The starting design is a 76-residue helical minibinder that lays its first and third helices against a bacterial DinB-like domain-containing protein.

Target: MQETAERLRQLINSQIGTLKLVSEAEASVKPSPQKWSKKEILGHLIDSATNNQTKFVKTMETGGQDLPGYHQDEWVELQAYQKANWLQLIDLWRAINLHLAHLIENTPESTLQNTLTIENAGPFTLEFIMKDYIEHTKHHLLQILPDAGLTSTFKMVY

Starting binder: PPLLSEEEILRRLGEINREADDALTSRGADEAIAELEARVDRLRRRVPPEDAPALAFPLDYTRDMVGRLRLWREMY

Predicted structure:
Amino acid sequence: MQETAERLRQLINSQIGTLKLVSEAEASVKPSPQKWSKKEILGHLIDSATNNQTKFVKTMETGGQDLPGYHQDEWVELQAYQKANWLQLIDLWRAINLHLAHLIENTPESTLQNTLTIENAGPFTLEFIMKDYIEHTKHHLLQILPDAGLTSTFKMVY
Amino acid sequence: PPLLSEEEILRRLGEINREADDALTSRGADEAIAELEARVDRLRRRVPPEDAPALAFPLDYTRDMVGRLRLWREMY
């Protein structure tokens, strides 16, 4: 898992400068009432990090659990990310994800094949969800920073 | 339903992939994912039998990508 942790650290650290170049005003723009602003997208990534920190640790403790999901849209509203300070969101996002990288790097190899089910989705191995977490993070970073040179998870390969 | 050419199937799969990039950032994401799933499944039924081997990977790839959106809604 050392390579996976380094991939996450590299993704986080490479995007900080570009994120900080987005102004508070630009980060606050909602493309429509039904679409997330950049603040809300980054806020979702913070919620994803906190929820998955818990799932990673619970799955290290015991395989075969059925764990709850969370209501992403309601959480983004209840967290009031649209009203939050952009630079503070970047700081929180960076800090929690660097801790996730530490967690991934130090995951006992004996637990990597432990599985979890999220409601009706699964089972998935701990190794898979740790790797796929990075793809989910990258997906949303592309929505915030379309010109950052990140490759879309949904890139056509045919 | 009328069959579609290989080119038209691939074009519509491309549209689905681009919509998948955008699907998770709006209210109604669960409905959007379900619509994308239904569109891939409808396209599979419109494949000429002679084109099925060539289109198997593009169709399966796109269905897996939409399934990944559903996984991400549940997991992340």

The binder's first helix runs past target Lys35, Trp36 and the tail from Phe154 to Tyr158. Its third helix follows that tail and ends with binder Met75 and Tyr76 among the target's helices and loops. All structures and binding outcomes here are computed, not measured. Throughout, mutated residues belong to the binder and the partners they touch belong to the target. The reference is the best design so far.

The first mutant carries E74R and M75F. Glu74 lies near the like-charged target Glu119, and Met75 sits against Leu116, Ile118, Phe124 and Ile129. With these mutations, predicted association improves, and both are kept. Arg74 hydrogen-bonds to the Glu119 backbone, while Phe75 adds Thr117 and Ala121. Relief of repulsion and fuller packing may both contribute.

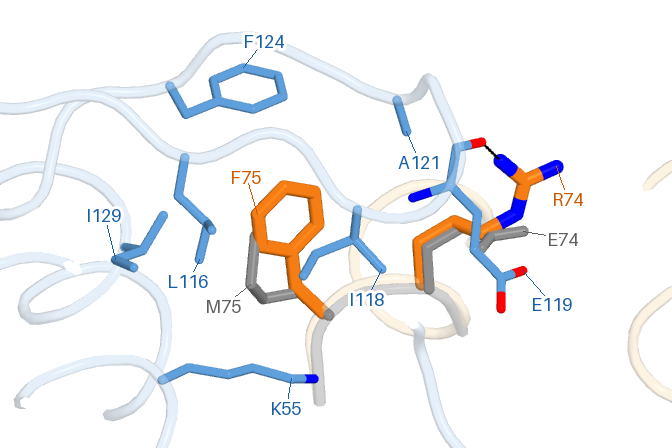
M75F and E74R near target Ile118, Glu119 and Phe124, with old side chains gray, new ones orange and target residues blue. Dashes in these pictures mark polar contacts in a single prediction; a bond that most other predictions lack is treated as absent in the text.

R73E and R74Y replace an arginine paired with target Asp73 and the one bonded to Glu119. For this binder, modelled association is disfavored relative to the reference. Tyr74 still finds Ile118 and Ala121, but Glu73 keeps only a backbone bond to Gln72. Trading a salt bridge for neighboring acids is a likely cost.

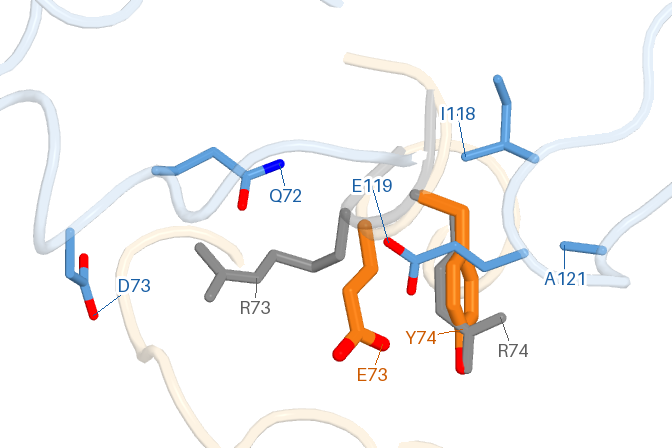
R74Y and R73E near target Gln72, Asp73 and Ile118.

The binder is next changed by Y61E and R74E, where Tyr61 touches target Lys155, Val157 and Tyr158, and Arg74 reaches Glu119. What follows is a predicted impairment. Glu61 has no lasting partner, and Glu74 again faces a like charge; either could be responsible.

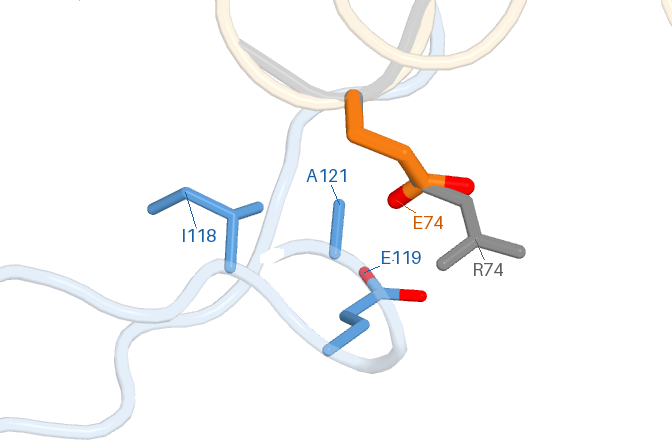
R74E beside target Ile118, Glu119 and Ala121.

D22Q and P58L alter a first-helix aspartate paired with target Lys35 and a third-helix proline resting on Tyr158. When it comes to this pair, computed binding gets far worse. No reliable placement emerges, so blaming the missing charge is conjecture.

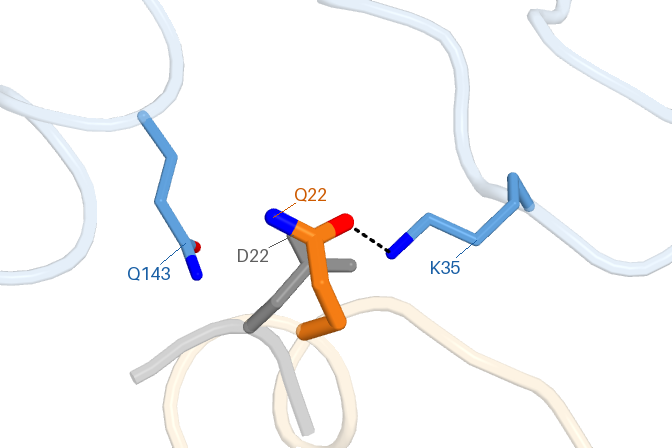
D22Q near target Lys35 and Gln143.

N17Y, R27K, L71P and F75V come together. Asn17 meets the target's tail, Arg27 pairs with Glu77, and Leu71 and Phe75 both touch Phe124. Per the model, the set probably lowers affinity sharply. The binder's position becomes uncertain, though proline plausibly disrupts the third helix.

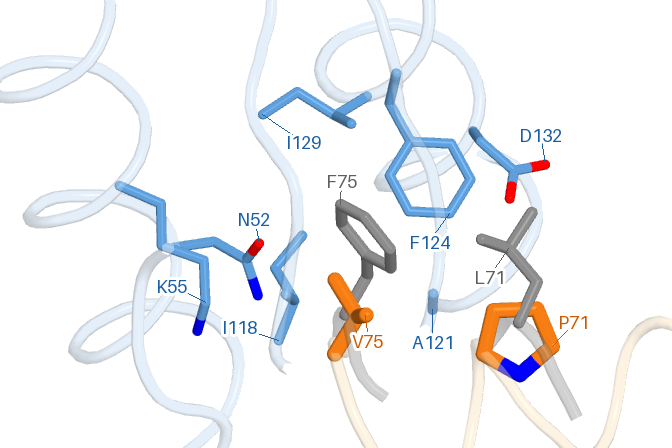
F75V and L71P near target Ile118, Phe124 and Ile129.

Another mutant combines N17Q, R27L, A34D and R74I. Asn17 bonds to target Tyr158, Arg27 to Glu77 and Arg74 to Glu119, while Ala34, in the second helix, has no steady partner. With these mutations, modelled association improves, and this becomes the reference. Those bonds disappear, but Leu27 lies against Gln34 and Asp73, and Ile74 against Ile118 and Ala121. Nonpolar packing may suit these sites, although no single mutation can be credited.

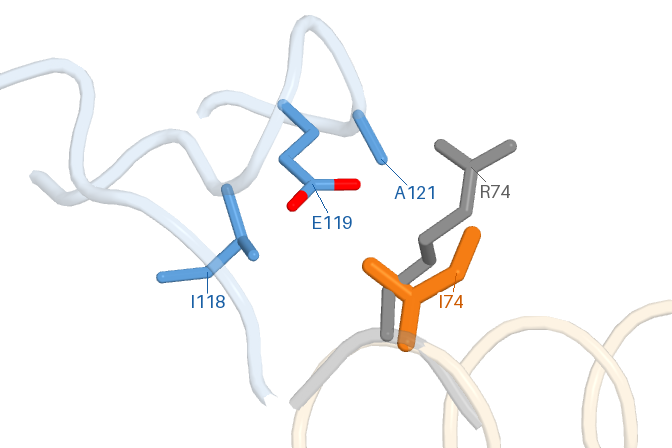
R74I beside target Ile118, Glu119 and Ala121.

L27V and Y61E alter the loop leucine beside target Gln34 and Asp73 and the tyrosine bonded to Lys155. For this binder, predicted association is on par with the reference, which stays in place. Val27 keeps the leucine's partners, and Glu61 only grazes Lys155. This tolerance suggests that R74E caused the earlier loss alongside Y61E, though the backgrounds differ.

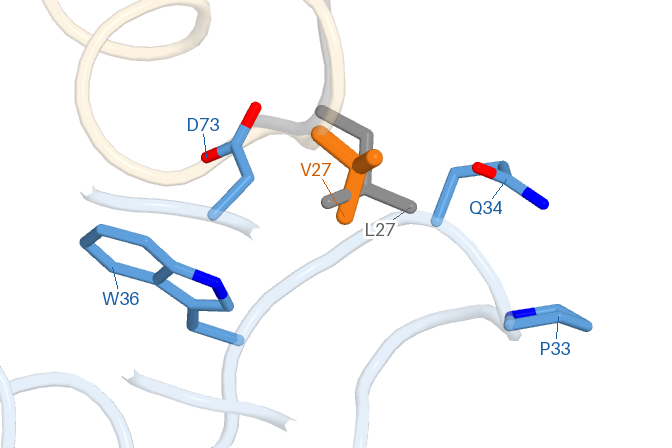
L27V near target Gln34, Trp36 and Asp73.

The binder is then changed by S26P and F75V. Ser26 hydrogen-bonds to target Lys35, and Phe75 fills the hydrophobic pocket around Ile118. What follows is a large predicted impairment. Val75 no longer reaches Leu116 or Ala121, and Pro26 touches Lys35 as nearby hydrogen bonds to that lysine vanish. An underfilled pocket and a disturbed loop are both plausible causes.

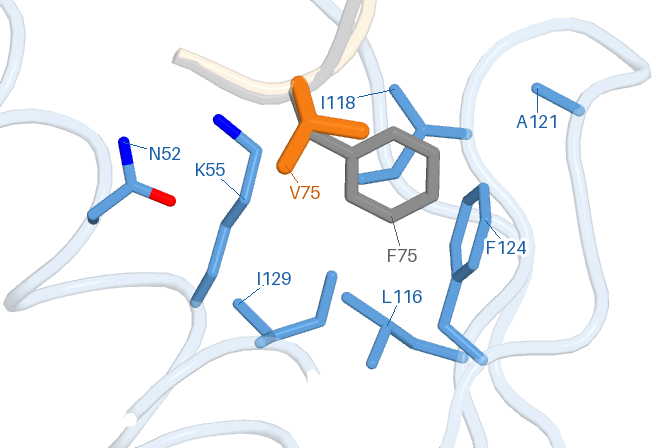
F75V among target Leu116, Ile118, Ala121 and Phe124.

T25E and Y76I replace a threonine against target Lys35, Trp36 and Ile41, and the terminal tyrosine, which bonds to the backbones of Ile129 and Tyr133. Here, computed binding gets much worse. Glu25 gains a salt bridge to Lys35 but leaves Ile41. Ile76 loses those backbone partners and contact with Asn52 and Asp132, suggesting that the site needs tyrosine's reach and hydroxyl.

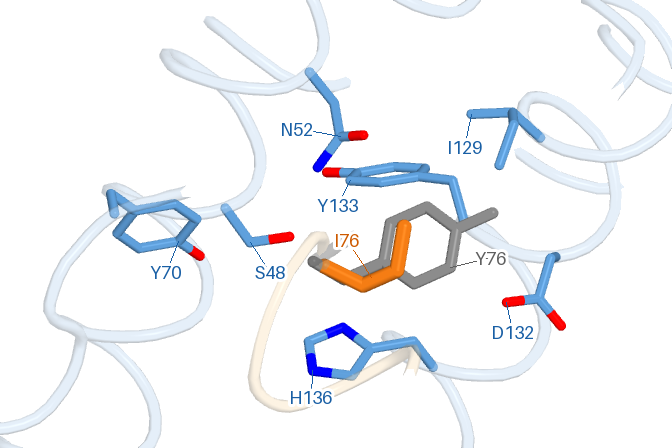
Y76I among target Asn52, Ile129, Tyr133 and His136.

G14W, L69T and R73S affect a glycine skimming target Tyr158, a leucine on Phe154 and the arginine paired with Asp73. Per the model, they probably lower affinity greatly. Trp14 finds Met156, but Thr69 nearly leaves Phe154 and Ser73 forfeits the salt bridge. As with R73E, the missing arginine may matter.

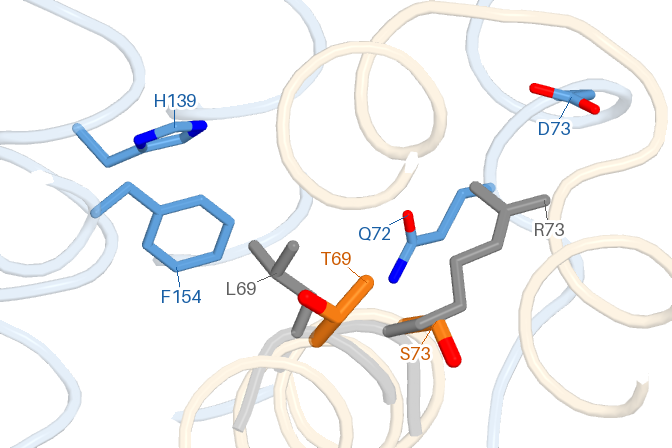
R73S and L69T near target Gln72, Asp73 and Phe154.

Q17M, M65R, L71H and I74L change residues that touch target Met156, Phe154, Phe128 and Ile118, respectively. With this set, predicted association deteriorates markedly. Arg65 and His71 gain hydrogen bonds, yet His71 leaves Phe128, Met17 disengages and Leu74 makes only glancing contacts. The new polar bonds apparently cannot repay the lost packing.

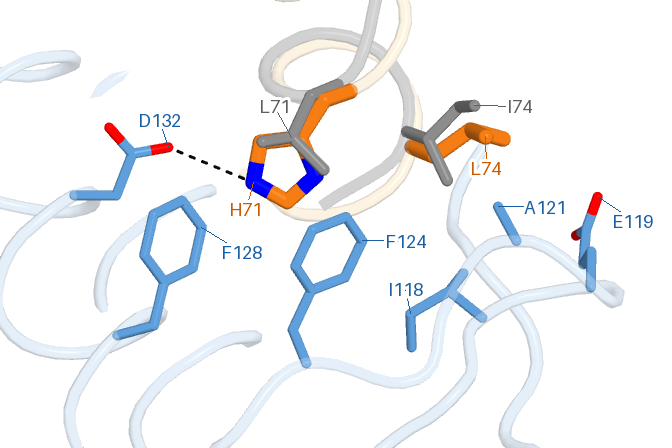
I74L and L71H near target Ile118, Phe124, Phe128 and Asp132.

R68F and F75R replace the arginine paired with target Asp132 and the ring in the Ile118 pocket. For this binder, modelled association is strongly disfavored relative to the reference. No dependable arrangement is found, but removing a salt bridge and placing charge in a hydrophobic pocket would both be expected to cost.

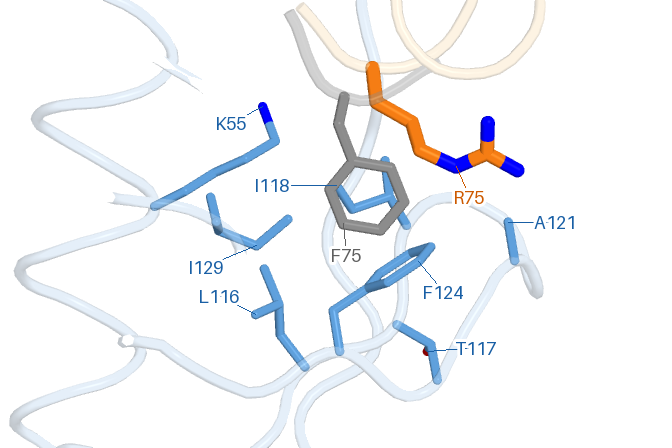
F75R near target Leu116, Ile118, Phe124 and Ile129.

The binder is changed by D22Q and Y76K, at the acid facing target Lys35 and the tyrosine beside Tyr133 and His136. The predicted result is severe impairment. Lys76 pairs with Asp132 but gives up Asn52 and the bond to Tyr133, while Gln22 and its neighbors release Lys35. The new ion pair seems a poor exchange for these losses.

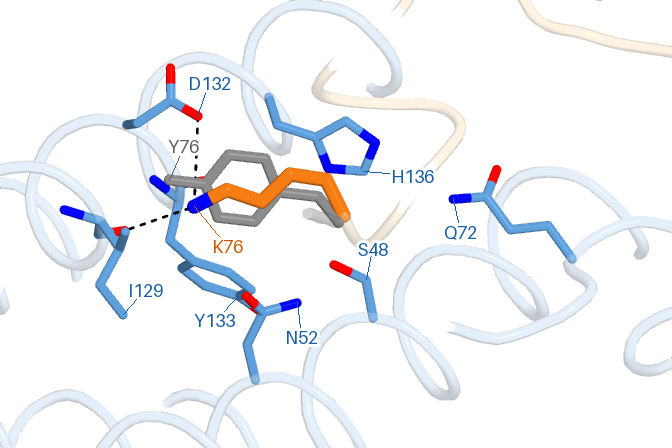
Y76K among target Asn52, Asp132, Tyr133 and His136.

R44Q, L69A and L71F involve a second-helix arginine without steady contacts, the leucine on target Phe154, and the leucine against Phe124 and Phe128. When it comes to this trio, computed binding gets better, and all are carried forward. Ala69 still touches Phe154, and Phe71 extends its contacts to Ile129 and Asp132. The broader ring is the likeliest contributor, though it is not tested alone.

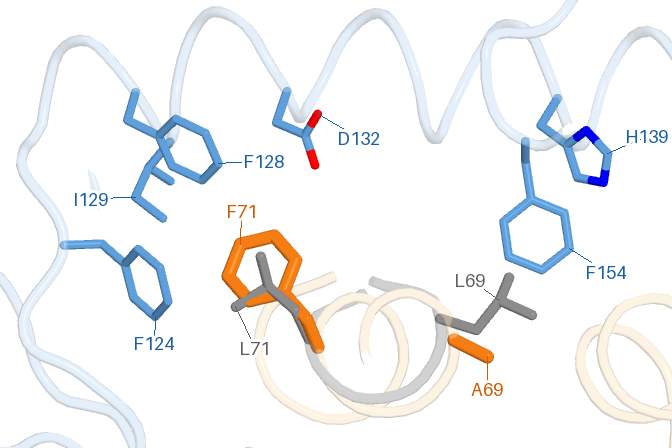
L71F and L69A near target Phe124, Phe128 and Phe154.

L24N, L27S and P58V alter residues resting on target Phe154, on Gln34 and Asp73, and on Tyr158, respectively. Per the model, they probably weaken affinity substantially. Asn24 merely brushes Trp36 and His140, Ser27 retains only its backbone bond, and Val58 loses touch. Loss of nonpolar contact at several sites is a reasonable explanation.

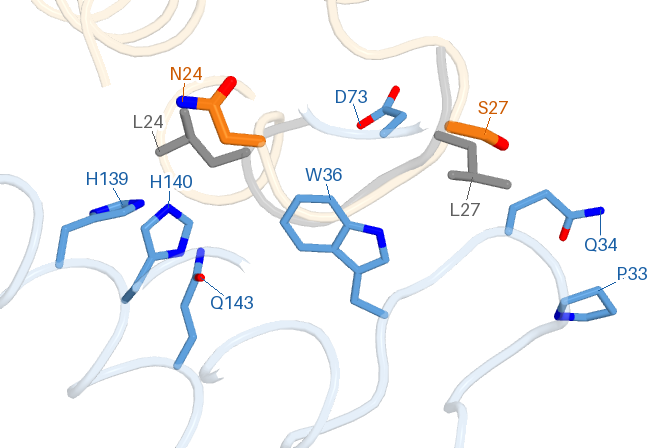
L27S and L24N near target Gln34, Trp36, Asp73 and His140.

Y61W, F71Y and W72T all fall in the third helix. Tyr61 touches target Val157, Phe71 adjoins Phe128, and Trp72 bonds to Asp132 while spanning Glu135, His136, His139 and Phe154. With these mutations, predicted association deteriorates steeply. The complex cannot be modelled with confidence, although removal of the large indole is a natural suspect.

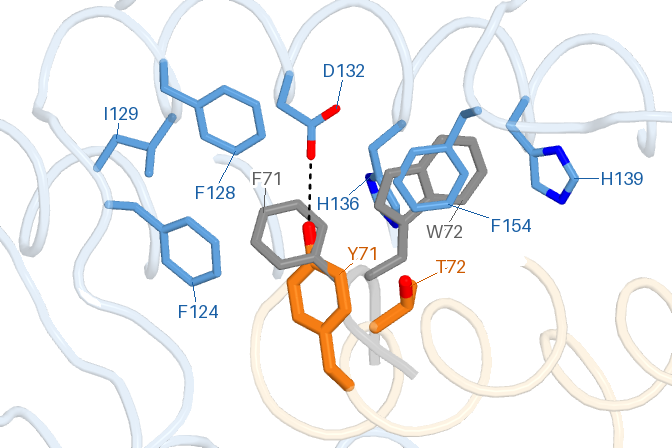
W72T and F71Y near target Phe128, Asp132, His136 and Phe154.

A20S and D22R change an alanine at the edge of target Phe154 and the aspartate paired with Lys35. For this binder, computed association is heavily disfavored relative to the reference. Ser20 settles against Phe154, while Arg22 holds Lys35 only through its backbone. Charge reversal probably turns attraction into repulsion, consistent with the poor showing of both D22Q mutants.

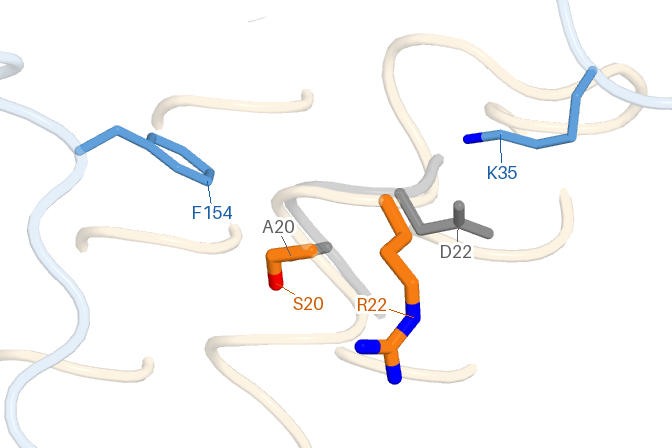
D22R and A20S beside target Lys35 and Phe154.

The binder is changed by Q17I, R18Q and R68F. Gln17 and Arg18 touch target Met156, and Arg68 bonds to Asp132 and Thr153. What follows is a large predicted impairment. Ile17 shifts to Phe154, Gln18 disengages, and Phe68 stays beside Asp132 and Thr153 without bonding to them. Lost polar anchoring around the target's tail may explain the decline.

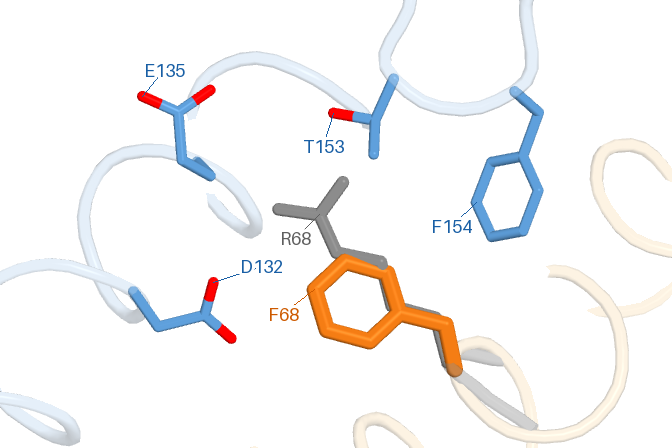
R68F near target Asp132, Thr153 and Phe154.

The best design overall carries N17Q, R27L, A34D, R44Q, L69A, L71F, E74I and M75F. It is predicted to bind far better than the start, with a confidently modelled interface.

Final binder: PPLLSEEEILRRLGEIQREADDALTSLGADEAIDELEARVDRLQRRVPPEDAPALAFPLDYTRDMVGRARFWRIFY

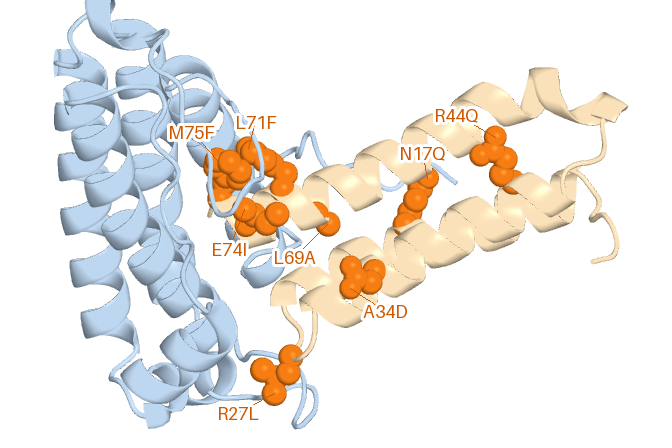
The final complex, with the target pale blue, the binder pale orange and side chains that differ from the start as orange spheres.

The predictions favor an aromatic cluster at the binder's C-terminal end: Phe71 against target Phe124 and Phe128, Trp72 across His136 and Phe154, Phe75 in the Ile118 pocket, and Tyr76 bonded to the backbones of Ile129 and Tyr133. Around it they favor complementary charges, with binder Asp22, Arg68 and Arg73 facing target Lys35, Asp132 and Asp73. Nonpolar side chains at binder positions 24, 27 and 74, and a glutamine at 17 reaching the target's tail, complete the preferred surface, while position 61 appears more forgiving.

Because the mutations come in groups, these preferences remain inferences. The predictions argue against shrinking the aromatic cluster or introducing charge or proline into it, neutralizing or reversing the salt bridges, and placing an acid beside target Glu119.